Researcher: The target is an ACT domain-containing protein from Negativicutes, possibly just one domain of it.

Target sequence: MNTIQQISTFVENRPGAFREILQVIQANNINIKALSIADTADFGILRFIVANPDQLGEILREAGFIVKRTPVLAITIGDKPGNLLTYVNKLSEAGINIEYVYAFTTAIENVAKVVMKVDDIERAVTTLSNDKEIKECLQAKENVDFYW

Starting minibinder: QSEKDERILRQLFRRAFRFVQRLADSNPTPEEFEEAVMEEIEKLKEELKEGPDDDFAVDFLRRVIRFLGALIRA

In silico complex, binder last:
């Protein structure tokens, strides 16, 4: 179980705003590992996972964008049904609110990475790291990977 | 007229958006930034209670409060 730093940025809701941010990122040769977009009538929120969040944050800030760094859960799961629900249920049983979730796949087949923003990240890490069912799920996945 | 009102509301919102950008450019600590944003939210809520043109002022303040709240929760 791991925490990582997400970079969030805000854009005016106008034509080309998203393209402008992507152009800045491309010009600086930054690889986006995950991207999430939340949109409203007046503005949008773009959320990025990158290898060096400090670098991305500084580049976007220097280009005049509003930037916020947010700690989030980084979860690796198999793509079997119910794996994500197991994590969600454990957090809910602990009374931890999940504010948003997004996922991306990896080059490793049958593996997905999930980003979660929660209201109490330290308690979330403790809850999930100590859970027997989650530990057993990870062990079973590891054994499957070894016998291909 | 309704279209003209919406255009004016968007212009006022863009001014608020630019104000927050200037606040961020002043390089505040995270605590200073959040405090300034929360103070602005409370000021705008009070203006909503005192506004003479309720519908227009309410729409403007709701857009700004939503944006400022999103900044805190991002």
């Amino acid at each position: 179980m791991n925490t990582i730093q997400q970079i969030s940025t805000f854009v005016e809701n106008r034509p080309g705003a998203f393209r402008e941010i992507l152009q800045v990122i491309q010009a600086n040769n930054i690889n986006i590992k995950a991207l999430s977009i939340a949109d409203t009538a007046d503005f949008g929120i773009l959320r990025f996972i990158v290898a060096n969040p400090d670098q991305l944050g500084e580049i976007l800030r220097e280009a005049g964008f509003i930037v916020k760094r947010t700690p989030v859960l980084a979860i690796t799961i198999g793509d079997k049904p119910g794996n994500l629900l197991t994590y969600v249920n454990k957090l809910s049983e602990a009374g931890i609110n999940i504010e948003y979730v997004y996922a991306f796949t990896t080059a490793i087949e049958n593996v997905a990475k999930v980003v979660m923003k929660v209201d109490d990240i330290e308690r979330a890490v403790t809850t999930l790291s100590n859970d027997k069912e989650i530990k057993e799920c990870l062990q079973a996945k590891e054994n499957v990977d070894f016998y291909w | 007229q309704s279209e003209k009102d919406e255009r004016i509301l968007r212009q006022l919102f863009r001014r608020a958006f630019r104000f927050v950008q200037r606040l961020a450019d002043s390089n505040p600590t995270p605590e200073e930034f959040e405090e300034a944003v929360m103070e602005e939210i409370e000021k705008l809520k009070e203006e909503l209670k005192e506004g003479p043109d309720d519908d227009f002022a309410v729409d403007f303040l709701r857009r700004v409060i939503r944006f400022l709240g999103a900044l805190i929760r991002a």

Where does it sit?

Modeller: Mostly on the target's strands and loops, covering hydrophobic F10, F43 and I66 beside charged E12, D42 and K68. The binder uses its first and third helices and its tail. Every structure here is a prediction, and computation also decides whether a swap strengthens binding, weakens it or leaves it alone.

Researcher: The starting binder is our template. What about R63->K + L71->S + I72->N? In helix 3, R63 forms a salt bridge with target D42, L71 rests on target F10, and the backbones of L71 and I72 hydrogen-bond to target K68.

Modeller: Predicted affinity decreases sharply, and no reliable binding arrangement emerges. Replacing hydrophobic side chains with polar ones probably uncovers target F10, though any of the swaps could contribute.

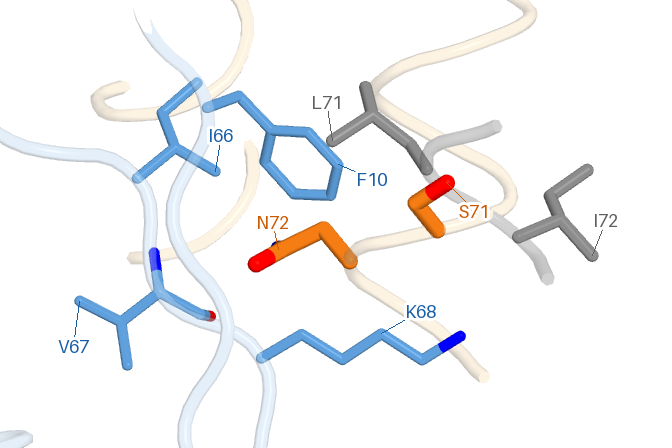
L71->S and I72->N near target F10 and K68, with old side chains gray, new ones orange and target residues blue. Here and below, any dashes link polar atoms that lie close in one sampled model; the text follows the consensus of the predictions, so the two can differ.

Researcher: And E34->D + L71->V + A74->P? E34, in helix 2, has no lasting contact. L71 touches target F10 and K68, while the tail's A74 meets target F10 and hydrogen-bonds through its backbone to T70 and Y100.

Modeller: Predicted affinity increases, so this becomes the template. D34 forms a salt bridge with target K68, and V71 stays on F10. P74 nestles against target S8, F10 and K68, keeping the Y100 bond. The added charge pair and a rigid proline may outweigh the lost backbone bonds to target K68 and T70.

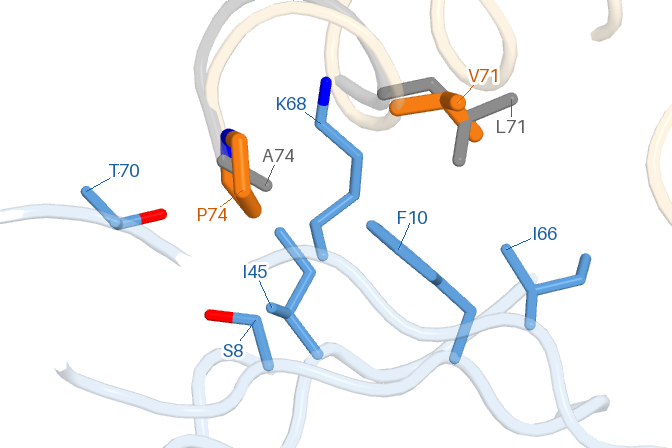
A74->P and L71->V beside target S8, F10 and K68.

Researcher: How does F17->H + V71->E + P74->R fare? F17, in helix 1, lies across target F10, V11, E12, F43 and I66; V71 and P74 also cover F10.

Modeller: It is predicted to be very damaging, and the binder's placement becomes uncertain. Polar and charged groups likely make a poor cover for target F10's ring.

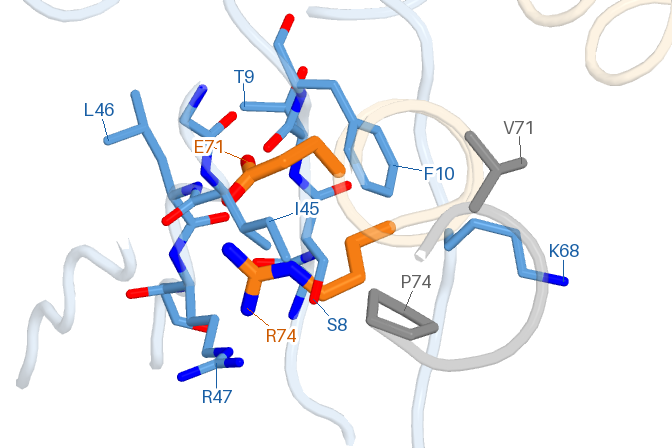
P74->R and V71->E, overlaid on the template's pose, near target S8, F10 and K68.

Researcher: Take F13->A + F33->I + P74->V. F13 in helix 1 touches target D42 and F43, F33 in helix 2 leans on K68, and P74 sits by S8 and F10.

Modeller: That is predicted to be severely harmful, with no trustworthy pose. The replacements are all nonpolar, so the loss of aromatic bulk or proline's shape may be responsible.

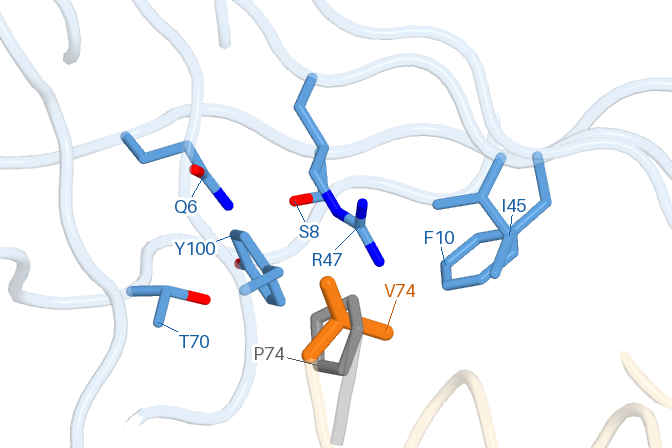
P74->V near target S8, F10 and Y100.

Researcher: What of Q21->L + R66->Y + A70->L? Q21, in helix 1, hydrogen-bonds to target G64's backbone and touches I66. In helix 3, R66 grazes target F43 and A70 sits against it.

Modeller: A large decrease in predicted affinity follows, without a dependable pose. Tyrosine and leucine together may crowd target F43, but their effects cannot be separated.

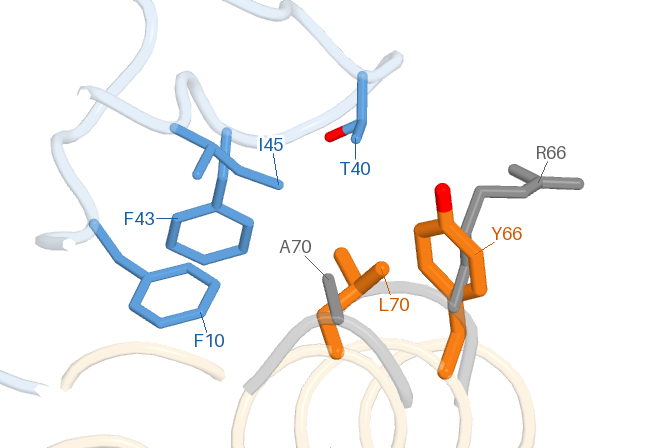
A70->L and R66->Y near target F43 and I45.

Researcher: Suppose we make F33->M + D34->E. Both old residues contact target K68, F33 by packing and D34 by charge.

Modeller: The pair is predicted to be harmful. M33 only brushes that lysine, and E34 loses the salt bridge. Glutamate made no lasting contact in the starting design either, suggesting that shorter aspartate places the charge better.

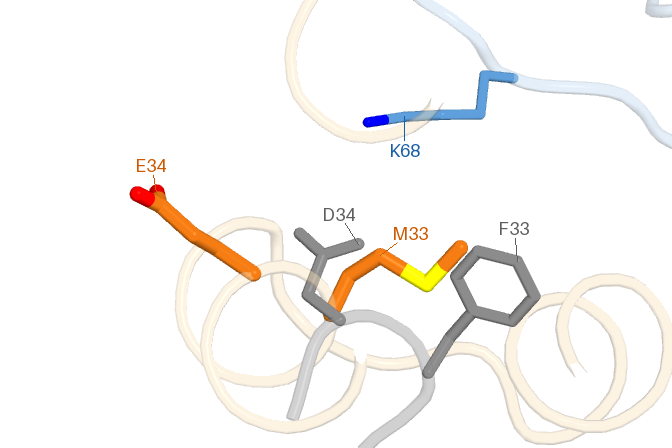
F33->M and D34->E beside target K68.

Researcher: And A70->V + P74->S? A70 rests on target F43, and P74 on S8, F10 and K68.

Modeller: Predicted affinity decreases steeply, leaving no credible pose. Branched valine may fit badly in the helix, while serine offers neither proline's stiffness nor its nonpolar surface.

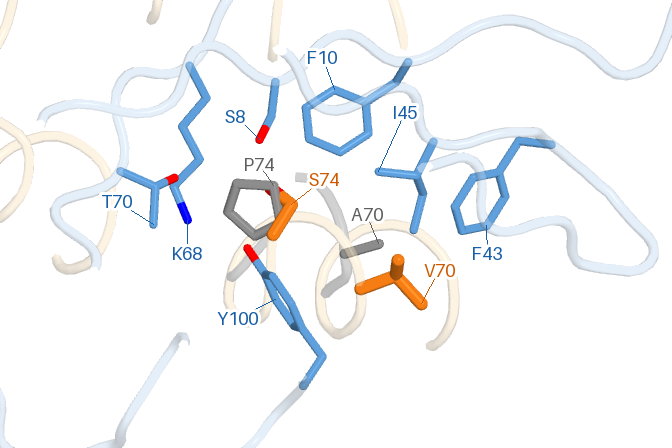
P74->S and A70->V near target S8, F10 and F43.

Researcher: Consider R14->Q + F17->I + A70->G. R14, in helix 1, pairs with target E12, F17 spans the patch around F10 and I66, and A70 meets F43.

Modeller: This is predicted to be highly damaging, and the complex cannot be placed with confidence. Isoleucine probably covers less than the ring did, glutamine drops the charge, and glycine may loosen helix 3.

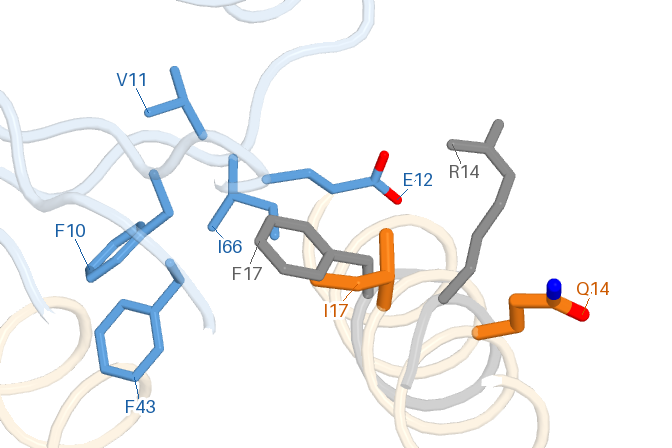
F17->I and R14->Q, overlaid on the template's pose, near target F10, E12 and I66.

Researcher: What happens with Q21->L + A24->Q + D55->P? Q21 contacts target G64 and I66. Neither A24 in helix 1 nor D55 in helix 3 has a regular partner.

Modeller: The combination is predicted to be advantageous and becomes the template. L21 packs against target F65 and I66. Q24 lies against target R61 and hydrogen-bonds to it and to the backbones of F65 and V67. Binder N27 also bonds to R61, while P55 stays clear. The gain plausibly comes from extending helix 1's grip, with glutamine's amide suiting exposed backbone. Evidently Q21->L can work in different company.

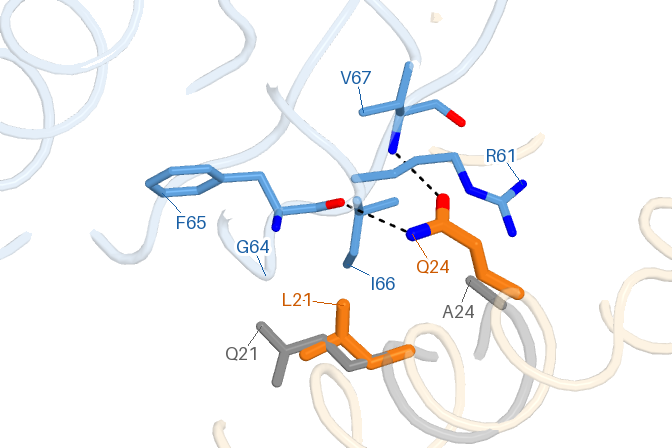
Q21->L and A24->Q beside target R61, F65, I66 and V67.

Researcher: How about V20->N + R66->A + A70->M? V20, in helix 1, touches target I66; R66 skims F43 and A70 packs against it.

Modeller: Here predicted affinity decreases greatly. N20 still meets target I66, A66 loses contact, and M70 reaches both F43 and I45. A polar amide against isoleucine may be costly, or methionine may be too bulky.

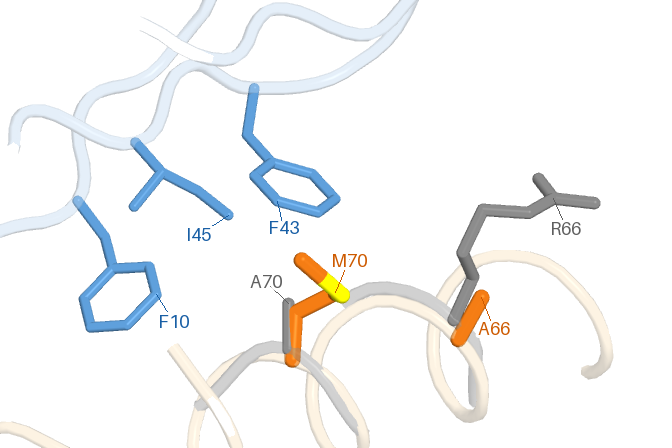
A70->M and R66->A near target F43 and I45.

Researcher: What do you make of L12->Y + R73->N? L12, in helix 1, has no stable contact. The tail's R73 forms a salt bridge with target E99 but lies near positive K117.

Modeller: These swaps are predicted to be helpful, giving a new template. N73 hydrogen-bonds to both target residues, and Y12 remains unengaged. The backbones of binder V71 and I72 regain their bonds to target K68, although binder R14 loses E12. A neutral amide likely suits the opposite charges, serving both without repelling either.

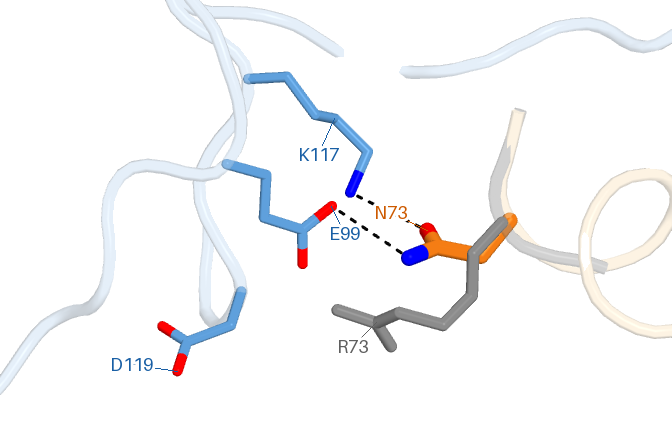
R73->N beside target E99 and K117.

Researcher: And F17->K + N73->A + P74->H? F17 covers target F10, V11, E12 and I66, N73 links E99 and K117, and P74 contacts S8, F10, K68 and Y100.

Modeller: They are predicted to be very harmful. K17 keeps target I66 and bonds to G64's backbone but leaves F10. A73 has no partner, and H74 moves to target I45 and T70. Binder Y12 picks up target D42 and binder F13 shifts onto F10, apparently too little to replace what is lost.

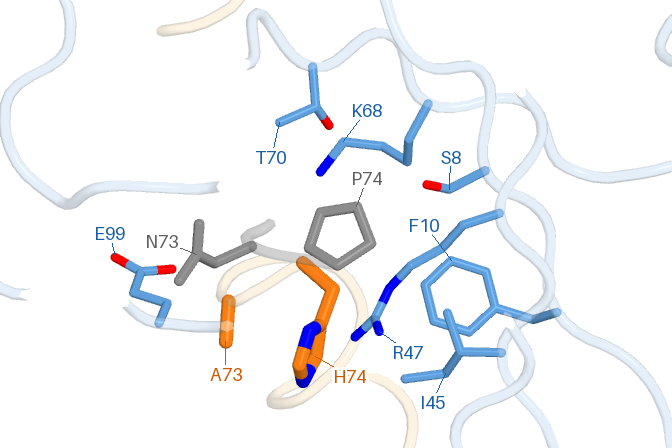
P74->H and N73->A near target F10, I45, T70 and E99.

Researcher: Take F13->Y + R63->K + V71->D. F13 and R63 both contact target D42, while V71 touches F10 and bonds to K68.

Modeller: Predicted affinity decreases drastically, with no convincing pose. Burying aspartate against target F10 is a likely cause, echoing serine and glutamate at this position. Still, none was tested alone, and R63->K also accompanied the serine.

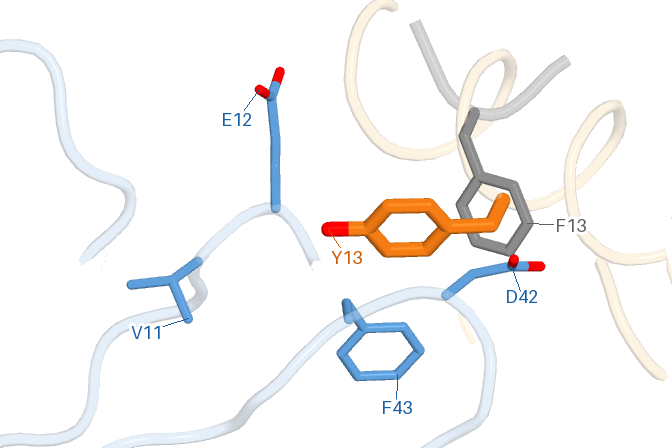
F13->Y near target D42 and F43.

Researcher: What about Q24->H + N73->Q? Q24 bonds to target R61, F65 and V67, and N73 to E99 and K117.

Modeller: The design is predicted to be strongly damaging. H24 keeps target R61 and V67 but misses F65, and Q73 hardly reaches E99. Binder L21, N27 and V71 lose contacts too. These polar sites seem to need exact geometry, beyond a mere ability to hydrogen-bond.

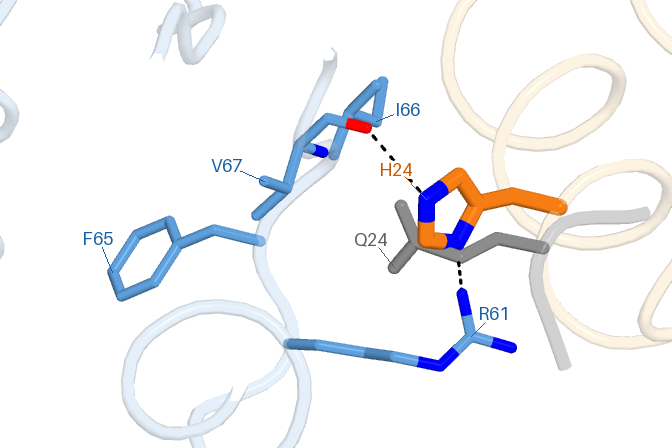
Q24->H beside target R61, F65 and V67.

Researcher: And Q24->Y + A70->L? Q24 has that same network around target R61, and A70 lies on F43.

Modeller: There is a decrease in predicted affinity. Y24 retains contact with target R61 and V67 but not F65, and L70 adds I45. Binder F13 gains target F43, yet binder N27, F33 and R63 each give up contact. The larger side chains may nudge the helices out of position.

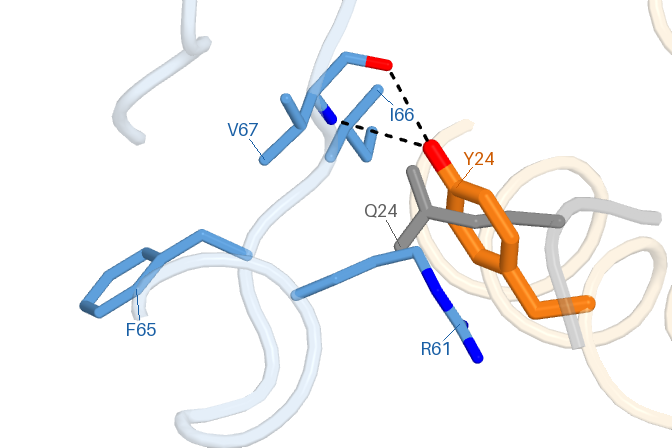
Q24->Y beside target R61, F65 and V67.

Researcher: How does E6->R + G51->N do? Neither E6 in helix 1 nor G51 in a loop holds on to the target.

Modeller: Both together are predicted to be tolerated, with essentially no change, so the template stays. The new residues make no lasting contact either, which probably explains it.

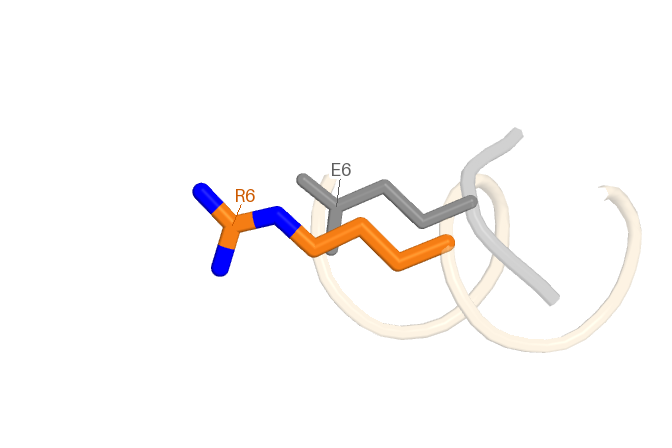
E6->R, with no target residue close enough to draw.

Researcher: What of D25->L + N73->E? D25, in helix 1, just grazes target R61, and N73 bridges E99 and K117.

Modeller: Predicted affinity decreases. L25 is as peripheral as D25 was. E73's backbone bonds to target K68, and binder P74's to K117, but binder F33, D34 and V71 lose their K68 contacts. E73 also brings negative charge near target E99, likely mirroring arginine's repulsion from K117.

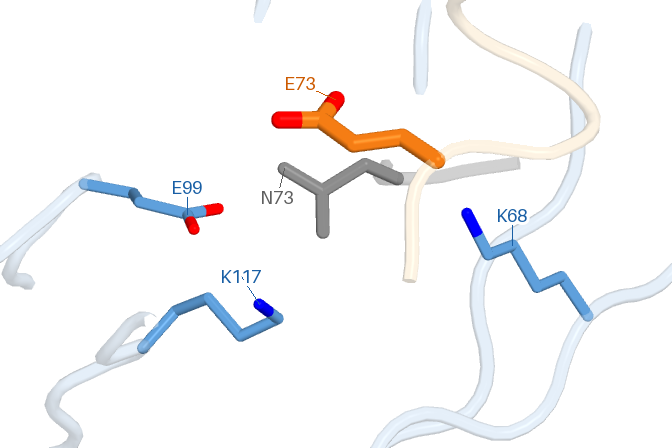
N73->E near target K68, E99 and K117.

Researcher: Which design is best overall?

Modeller: The template carrying L12->Y + Q21->L + A24->Q + E34->D + D55->P + L71->V + R73->N + A74->P. Its modelled interface is confident, and its predicted affinity is far above the start's.

Final sequence: QSEKDERILRQYFRRAFRFVLRLQDSNPTPEEFDEAVMEEIEKLKEELKEGPDDPFAVDFLRRVIRFLGAVINP

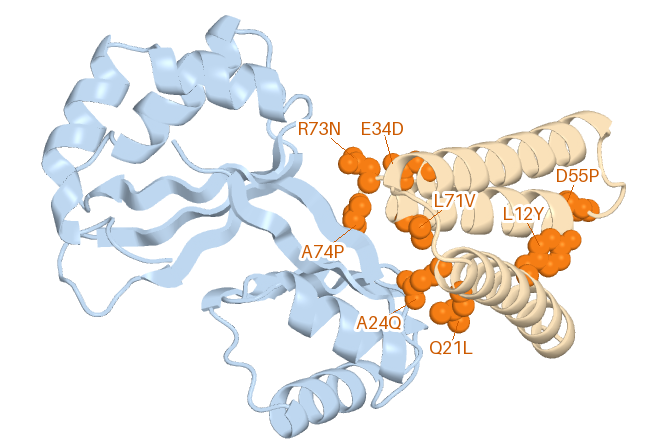
The whole final complex, with the target pale blue, the binder pale orange and side chains that differ from the start as orange spheres.

Researcher: So what does this target want?

Modeller: The predictions favor a nonpolar cover over target F10, F43 and I66, supplied by binder F17, V20, L21, F67, small A70, V71 and P74. Around it, they favor binder F13 and R63 at target D42, and binder F33 and D34 at target K68. Neutral amides suit the edges: binder Q24 and N27 around target R61, and binder N73 between target E99 and K117.

They disfavor polar or charged side chains at binder positions 17 and 71, charge or extra length at 73, rings at 24, and replacing A70 or P74. Since the swaps came in groups, each single-position preference remains an inference.